Side-chain changes in a minibinder against LytR

This site on the sensory transduction protein LytR from Bacteroides ovatus asks a binder to handle two kinds of chemistry at once. Leucines, prolines and aromatic rings offer nonpolar surface to bury, but they lie among acidic and basic side chains that need either water or a polar partner. All structures and binding effects described here were computed, and would need experiments to confirm them.

The target sequence was: MTTAPKLEQLLEYLGGAVPTPHYRERFLVSRKDEYITIEVQNVCFIHSQQNITRLYLTDGTSATIPYTLDQLEKEMNPASFFRANRQHMIQVRHIKKVSNWFNYKLKVEMNGYPQEEILISREKAATFKKWLDK

The starting minibinder, of 75 residues, was: NPRRRRVRNMIKYLIAQFLKGKRNLVILRIDGKTNVEMVPKSEDEVFAIIGEILKAFKEGRDIDLFMYPVSEDDQ

Co-folded model of the target and the binder:
């Protein structure tokens, strides 16, 4: 039967079963001669510069991890984490405030990290606000 | 074929989220470059995204799909 809605028919043709996404829950980090785990809820934001990716934690400490932001974008829960820009991925629960910035950009301040400048581009600004307001 | 199954699962997930009435920012990257960045609001828009995925699949390109949930205040 070829009726509207056509998307429902296509989904059924593809087998109907929808995969349930699984997101990263923690990071295993090596320090000296020991391993520690970092639960993702304790990650304030993630910063990448010069191919070095670093977790910035709610306790004010940081840890280097062996993943790129492109890899993490696939692994982190998109309801909680947003790719703010090329260098930053942020977690919604740790955003302190969002301010207007030059050229229709937004500036995001993270709890405990007032000196980190995290910008949202003009192209993403409206959608970022809708991501926050869910 | 793992690549074919991955693309099929992308398409199924995209359709399922839309049919549930959920609004998402959909970002389609092909060979690491953003090809689509939009919030689809109609079946036609979802089919357009699927068309881009299938074109890239046929061309043997790398395909990544991201979906960020957004508010449903304008349906």
């Amino acid at each position: 039967m070829t009726t509207a809605p056509k998307l429902e028919q296509l989904l059924e043709y593809l087998g109907g079963a929808v995969p349930t996404p699984h997101y990263r829950e923690r990071f295993l980090v090596s320090r000296k001669d020991e391993y520690i785990t970092i639960e993702v809820q304790n990650v304030c934001f993630i910063h990448s510069q010069q191919n070095i990716t670093r977790l910035y934690l709610t306790d004010g400490t940081s840890a280097t991890i062996p993943y790129t932001l492109d890899q993490l974008e696939k692994e982190m829960n998109p309801a909680s984490f947003f790719r703010a820009n090329r260098q930053h991925m942020i977690q919604v629960r740790h955003i302190k405030k969002v301010s207007n910035w030059f050229n229709y950009k937004l500036k995001v301040e993270m709890n405990g990290y007032p000196q980190e400048e995290i910008l949202i581009s003009r192209e993403k600004a409206a959608t970022f606000k809708k991501w926050l307001d869910k | 074929n793992p690549r074919r199954r991955r693309v099929r699962n992308m398409i199924k997930y995209l359709i399922a989220q839309f049919l549930k009435g959920k609004r998402n920012l959909v970002i389609l990257r092909i060979d690491g470059k953003t090809n689509v960045e939009m919030v689809p609001k109609s079946e036609d828009e979802v089919f357009a995204i699927i068309g881009e995925i299938l074109k890239a699949f046929k061309e043997g390109r790398d395909i990544d799909l991201f979906m960020y949930p957004v508010s449903e205040d304008d349906q």

In the starting model, the binder's first helix lay along the target's N-terminal leucines and the loop from A17 to P21, while its second helix met target K6 and L7. Its third strand and the following loop ran past target E73, K74, P78, F82, K130 and W131. Each candidate was made from the best design so far, the baseline, and compared with it.

K12M+Y68W scored far below the starting design, and the complex could no longer be modelled reliably. Binder K12, in the first helix, had rested on target L11 and L14 and hydrogen-bonded to the A17 backbone. Binder Y68, in the third strand, had sat among target P78, F82 and W131 while hydrogen-bonding to E73. Methionine lacks the amine and tryptophan replaces the phenol with a larger ring, so either change could have been responsible.

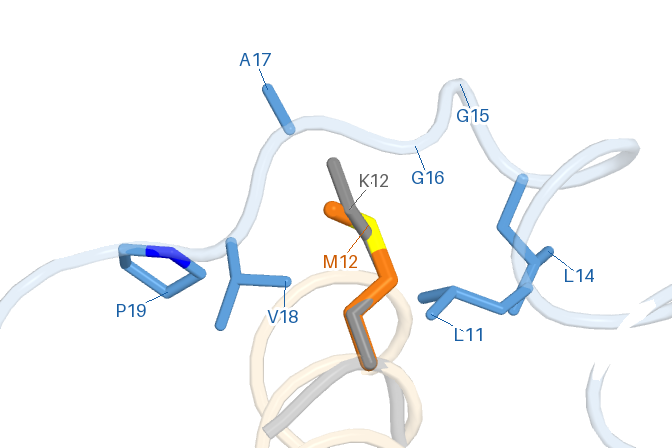
K12M is laid onto the earlier pose near target L11, L14 and A17, with the old side chain gray, the new one orange and target residues blue. Dashes in these pictures mark polar contacts in a single prediction; a bond that most other predictions lack is treated as absent in the text.

E37W+E43Y+S71E was predicted to weaken binding greatly, and gave no dependable placement. Binder E43, in the second helix, had contacted target P5 and L7 and hydrogen-bonded to the K6 backbone. In the second strand, binder E37 had only grazed target K124, while loop residue S71 had paired its backbone with that of target K130. Disturbing the E43 contacts was one plausible cost, though the changes could not be separated.

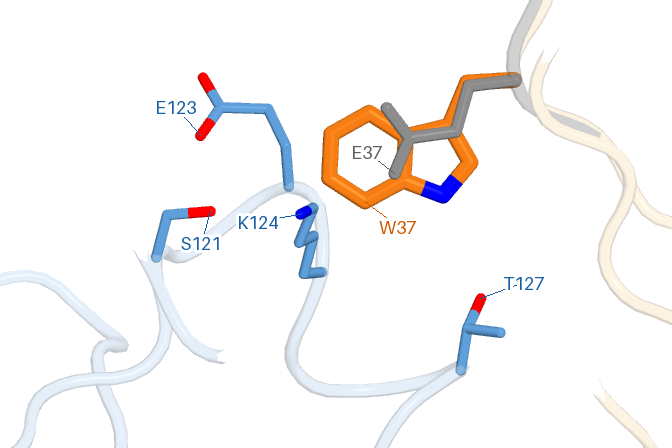
E37W is superimposed on the earlier pose beside target S121, E123, K124 and T127.

F66I was a far better predicted binder. Isoleucine lay against target E73 and K74 as the phenylalanine had, and its third-strand neighbour Y68 gained a hydrogen bond to the backbone of target R83. A compact, beta-branched side chain suits a strand, and it may have let this one settle more comfortably against the target helix. This candidate became the baseline.

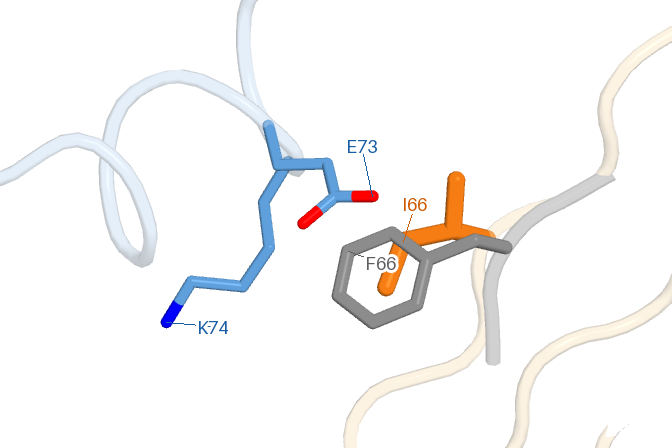
F66I is shown with target E73 and K74.

With K12L+E43N, predicted affinity was lower. Leucine at binder position 12 kept target L14 and P19 but lost L11 and A17, including the backbone hydrogen bond. Asparagine at 43 still touched target L7 but did not bond to the K6 backbone. Both shorter side chains thus gave up polar contacts, and a new hydrogen bond from binder R8 to the target L14 backbone apparently did not repay the loss.

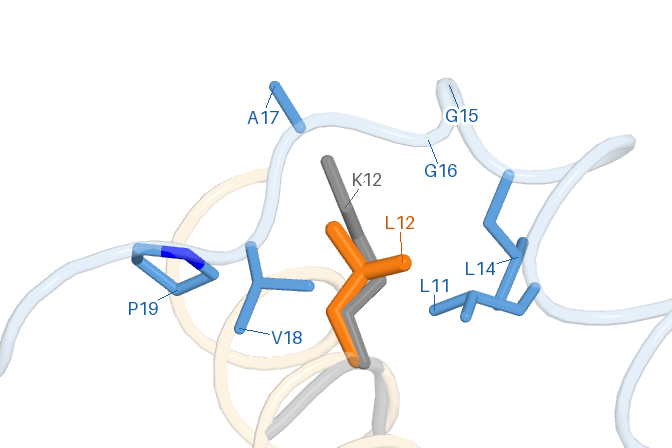
K12L appears beside target L11, L14, A17 and P19.

I11H+F47I+M67W was expected to hurt badly. In the first helix, histidine only brushed target L14, where isoleucine had packed. Binder I47 retained target K6 and L7, and W67 in the third strand made glancing contact with target P21, Y23 and P78. Binder K12 gained contacts at target L14 and G15, and binder D44 a salt bridge to target K6, so the contacts did not readily explain so large a drop. Poorer nonpolar cover of L14 may have contributed.

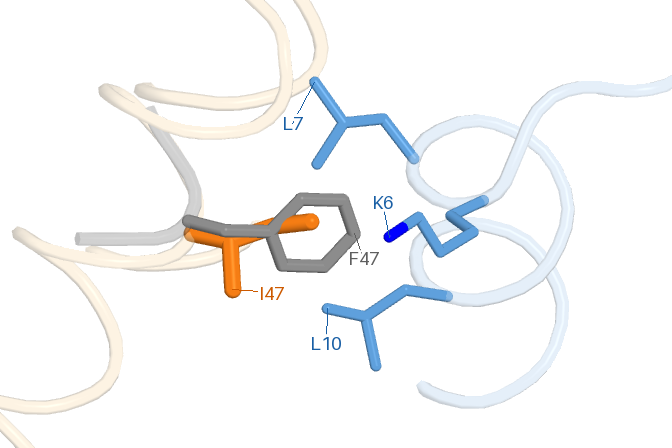
F47I is drawn with target K6, L7 and L10.

I66Y scored far below the baseline. Tyrosine still met target E73 and K74, but binder Y68 lost its packing against target W131. Since phenylalanine had also fared much worse than isoleucine, an aromatic ring at 66 probably interfered with the seating of Y68 on the same face of the strand.

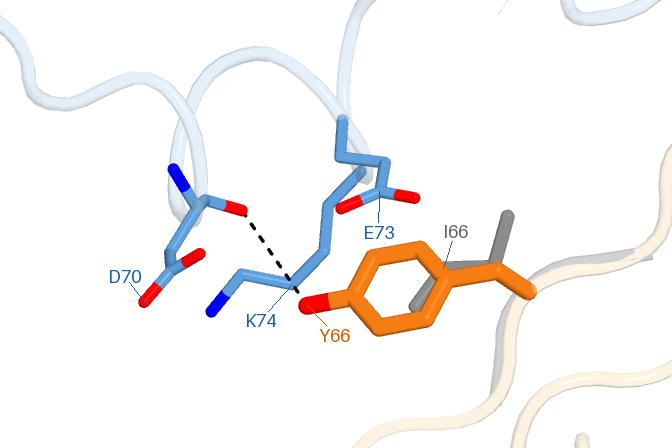
I66Y is shown next to target D70, E73 and K74.

L19W+D64E was a much poorer predicted binder, with no trustworthy bound arrangement. Binder L19 had fitted against target L7 and E8 from the first helix, and D64 in the third strand had formed a salt bridge with target K74. Tryptophan may have been too bulky, or the extra methylene of glutamate may have misplaced an otherwise suitable charge.

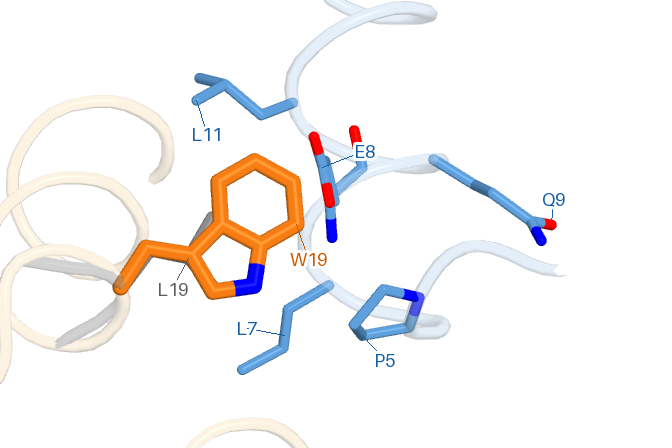
L19W is overlaid on the earlier pose near target L7, E8 and L11.

V70W was predicted to weaken binding sharply. Valine, in the loop after the third strand, had tucked against target K130 and W131, and with tryptophan the binder could not be placed with confidence. The likeliest reading was that this space could not take an indole ring.

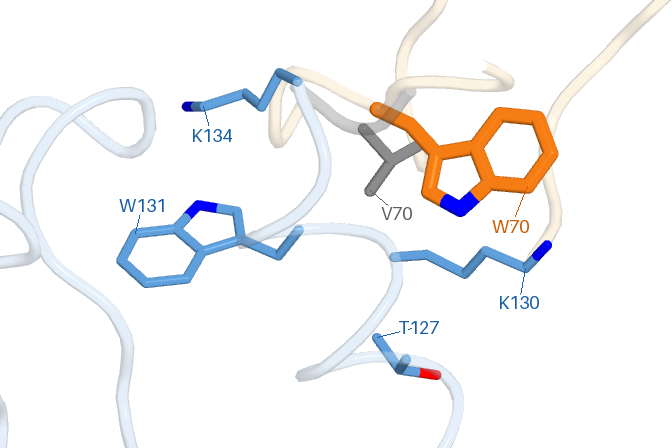
V70W is seen with target T127, K130, W131 and K134.

For E52A+D64E+I66Y, predicted affinity was far lower and the docking was uncertain. Binder E52, in the second helix, had no consistent target contact, whereas D64 and I66 had both engaged target K74. I66Y had already been very costly alone and could have sufficed here, which left the effects of the other changes unresolved.

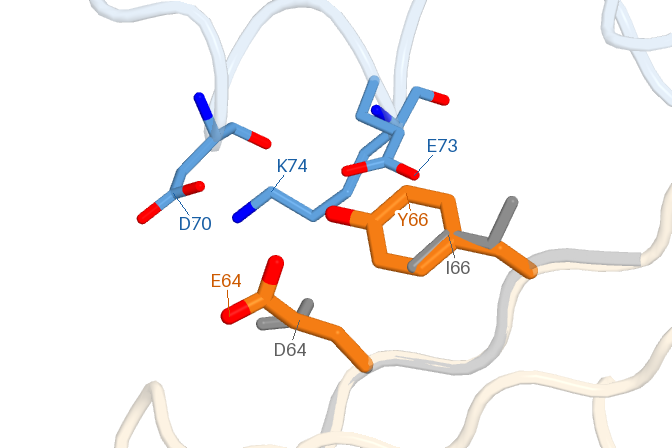
I66Y and D64E are laid onto the earlier pose beside target D70, E73 and K74.

F47L scored about level with the baseline and was not kept. Leucine preserved the second helix's contacts with target K6 and L7. Binder E43 added packing on target K6 and a hydrogen bond to the L7 backbone, and binder I50 reached target L10. These additions brought no net gain, but the aromatic ring at 47 appeared dispensable.

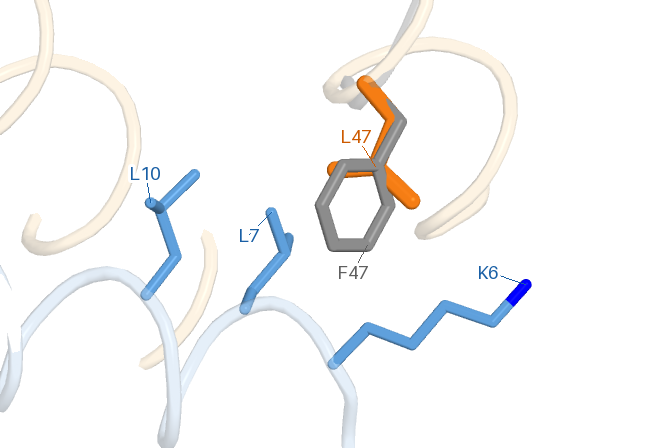
F47L is shown against target K6, L7 and L10.

Y13R was expected to hurt severely, and no well-defined complex emerged. The tyrosine in the first helix had lain against target P21. Aromatic faces pack well on proline rings, and a flexible, charged arginine was probably a poor substitute for that surface.

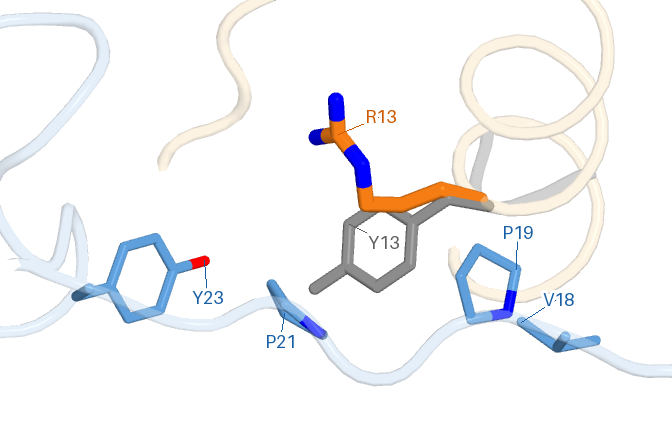
Y13R is superimposed on the earlier pose near target V18, P19, P21 and Y23.

Y13R+F47L+F57Y scored far below the baseline and left the binder's position unresolved. Binder F57, in the second helix, had made no lasting contact, and F47L alone had been neutral. Removing the tyrosine from target P21 was therefore the simplest explanation, although an effect of F57Y could not be excluded.

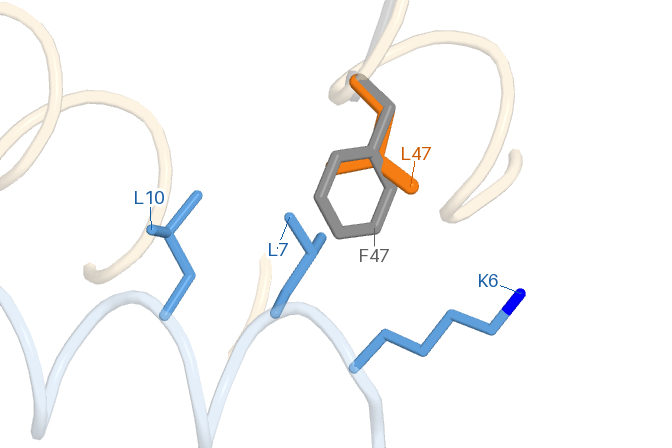
F47L is overlaid on the earlier pose with target K6, L7 and L10.

A16E made a far poorer predicted binder, without a reliable binding mode. The alanine methyl group in the first helix had sat against target V18. Glutamate brought both bulk and charge to that close nonpolar contact, and either could have pushed the helix away.

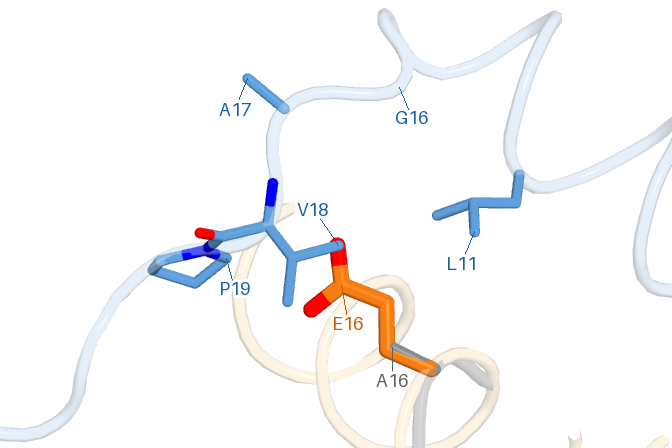
A16E is placed on the earlier pose beside target L11, A17, V18 and P19.

F47E left predicted affinity essentially unchanged and was not adopted. Glutamate stayed against target K6 and formed a salt bridge with it, but the L7 contact disappeared, as did the hydrogen bond from binder E43 to the K6 backbone. The new ion pair may have roughly balanced those losses.

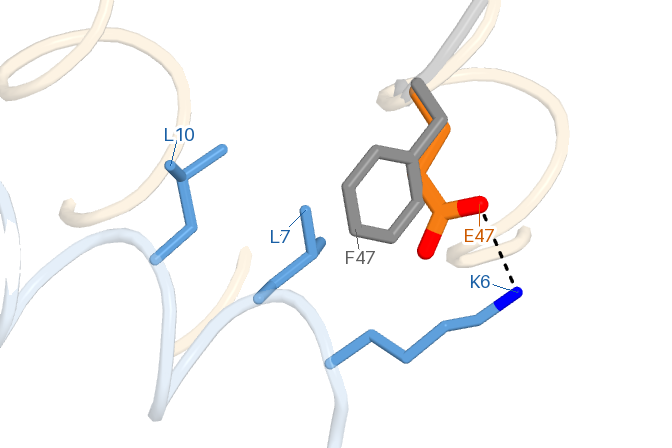
F47E appears with target K6, L7 and L10.

D44S was expected neither to help nor to hurt. Neither aspartate nor serine held a steady target contact from this second-helix position, consistent with a side chain left mostly in solvent. The baseline still carried only F66I.

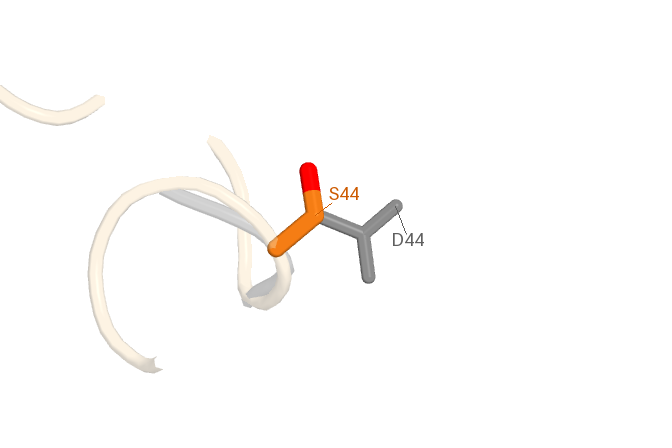
D44S is shown with no target residue near enough to draw.

I11L+K22E was predicted to strengthen binding. Leucine maintained the nonpolar contact with target L14. In the loop after the first helix, binder K22 had lacked a regular partner, whereas glutamate formed a salt bridge with target K134. That charge reversal offered the more visible explanation, but neither change was tested alone. Both passed into the new baseline.

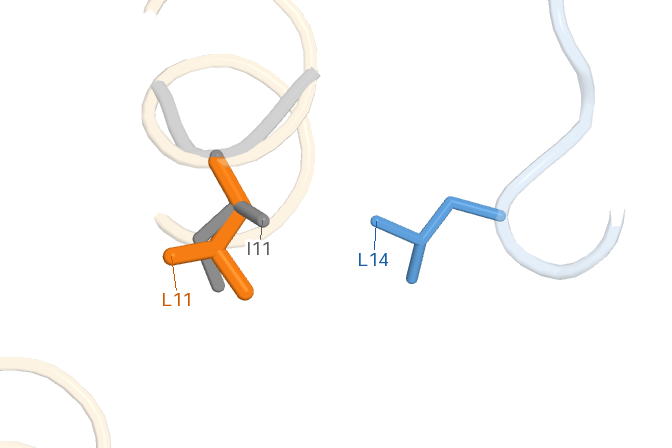
I11L is drawn beside target L14.

F47L+V70I scored about the same as that baseline and was not carried forward. Binder L47 kept target K6 and L7, and I70 kept target K130 and W131. Binder E43 gained a hydrogen bond to the target L7 backbone, while binder K12 lost its packing on target A17. Position 70 seemed to have room for an extra carbon, in contrast to the much larger tryptophan.

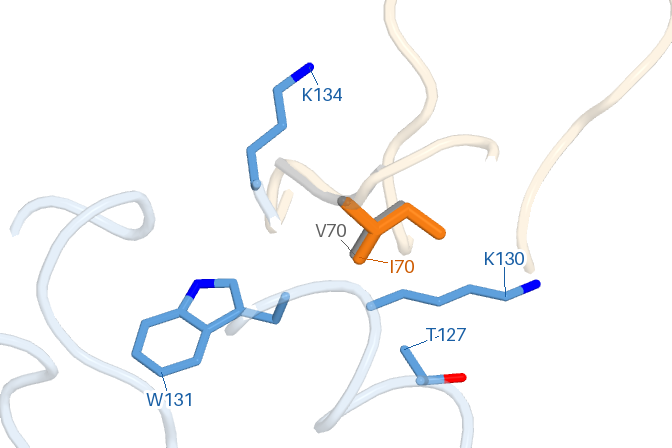
V70I is shown among target T127, K130, W131 and K134.

With T34V+N35V+M67L, predicted affinity was higher. Positions 34 and 35 in the binder's second strand had no stable target contact before or after, and residue 67 only skimmed target P78 in either form. The gains appeared in the first strand, where binder L25 reached target F82, and R29 packed against target D70 and hydrogen-bonded to its backbone. Valines favor strands and may have firmed up the sheet, though no single change could be credited. All three joined the baseline.

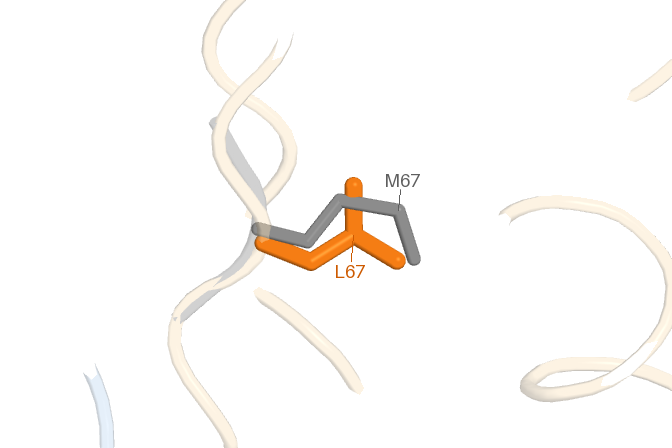
M67L is shown without target residues, as none lies close enough.

Y68K scored far below the baseline and yielded no convincing complex. The tyrosine had packed against target E73, P78, F82 and W131, with hydrogen bonds to E73 and the R83 backbone. Lysine could in principle have paired with E73, but it probably could not replace a ring that both filled this pocket and satisfied its polar groups.

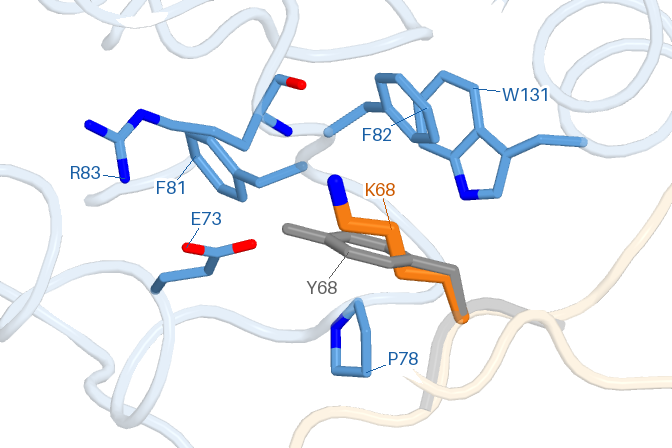
Y68K is laid onto the earlier pose among target E73, P78, F82, R83 and W131.

The best design overall carried I11L+K22E+T34V+N35V+F66I+M67L. It was a far better predicted binder than the start, and its interface was modelled with confidence.

Its sequence was: NPRRRRVRNMLKYLIAQFLKGERNLVILRIDGKVVVEMVPKSEDEVFAIIGEILKAFKEGRDIDLILYPVSEDDQ

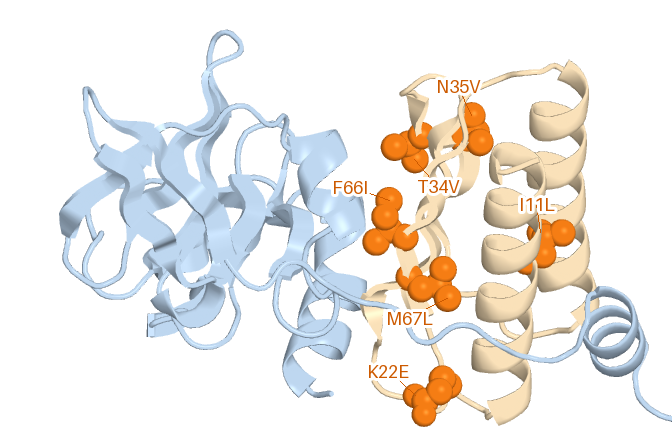
The whole final complex is shown with the target pale blue, the binder pale orange and the side chains that differ from the start as orange spheres.

Taken together, the predictions favored a binder that fitted both nonpolar regions closely. Along the target's N-terminal helix and loop, this meant an aliphatic residue at binder position 11, a long lysine at 12 able to reach the backbone, tyrosine at 13 and a small alanine at 16, with I15 and L19 covering target leucines. At the other region, they favored tyrosine at binder position 68, flanked by isoleucine at 66 and valine or isoleucine at 70. Acidic binder residues at 22 and 64 complemented target K134 and K74, and binder R29 complemented target D70 and E73. Valines at 34 and 35 were favored as a group with leucine at 67, while positions 44 and 47 left some freedom.

The clearest things to avoid, according to the predictions, were an aromatic ring at binder position 66, tryptophan at 70, and charged replacements for the packing residues at 13, 16 and 68. New charge was accommodated where it found an opposite partner, as glutamate did at 22 and 47.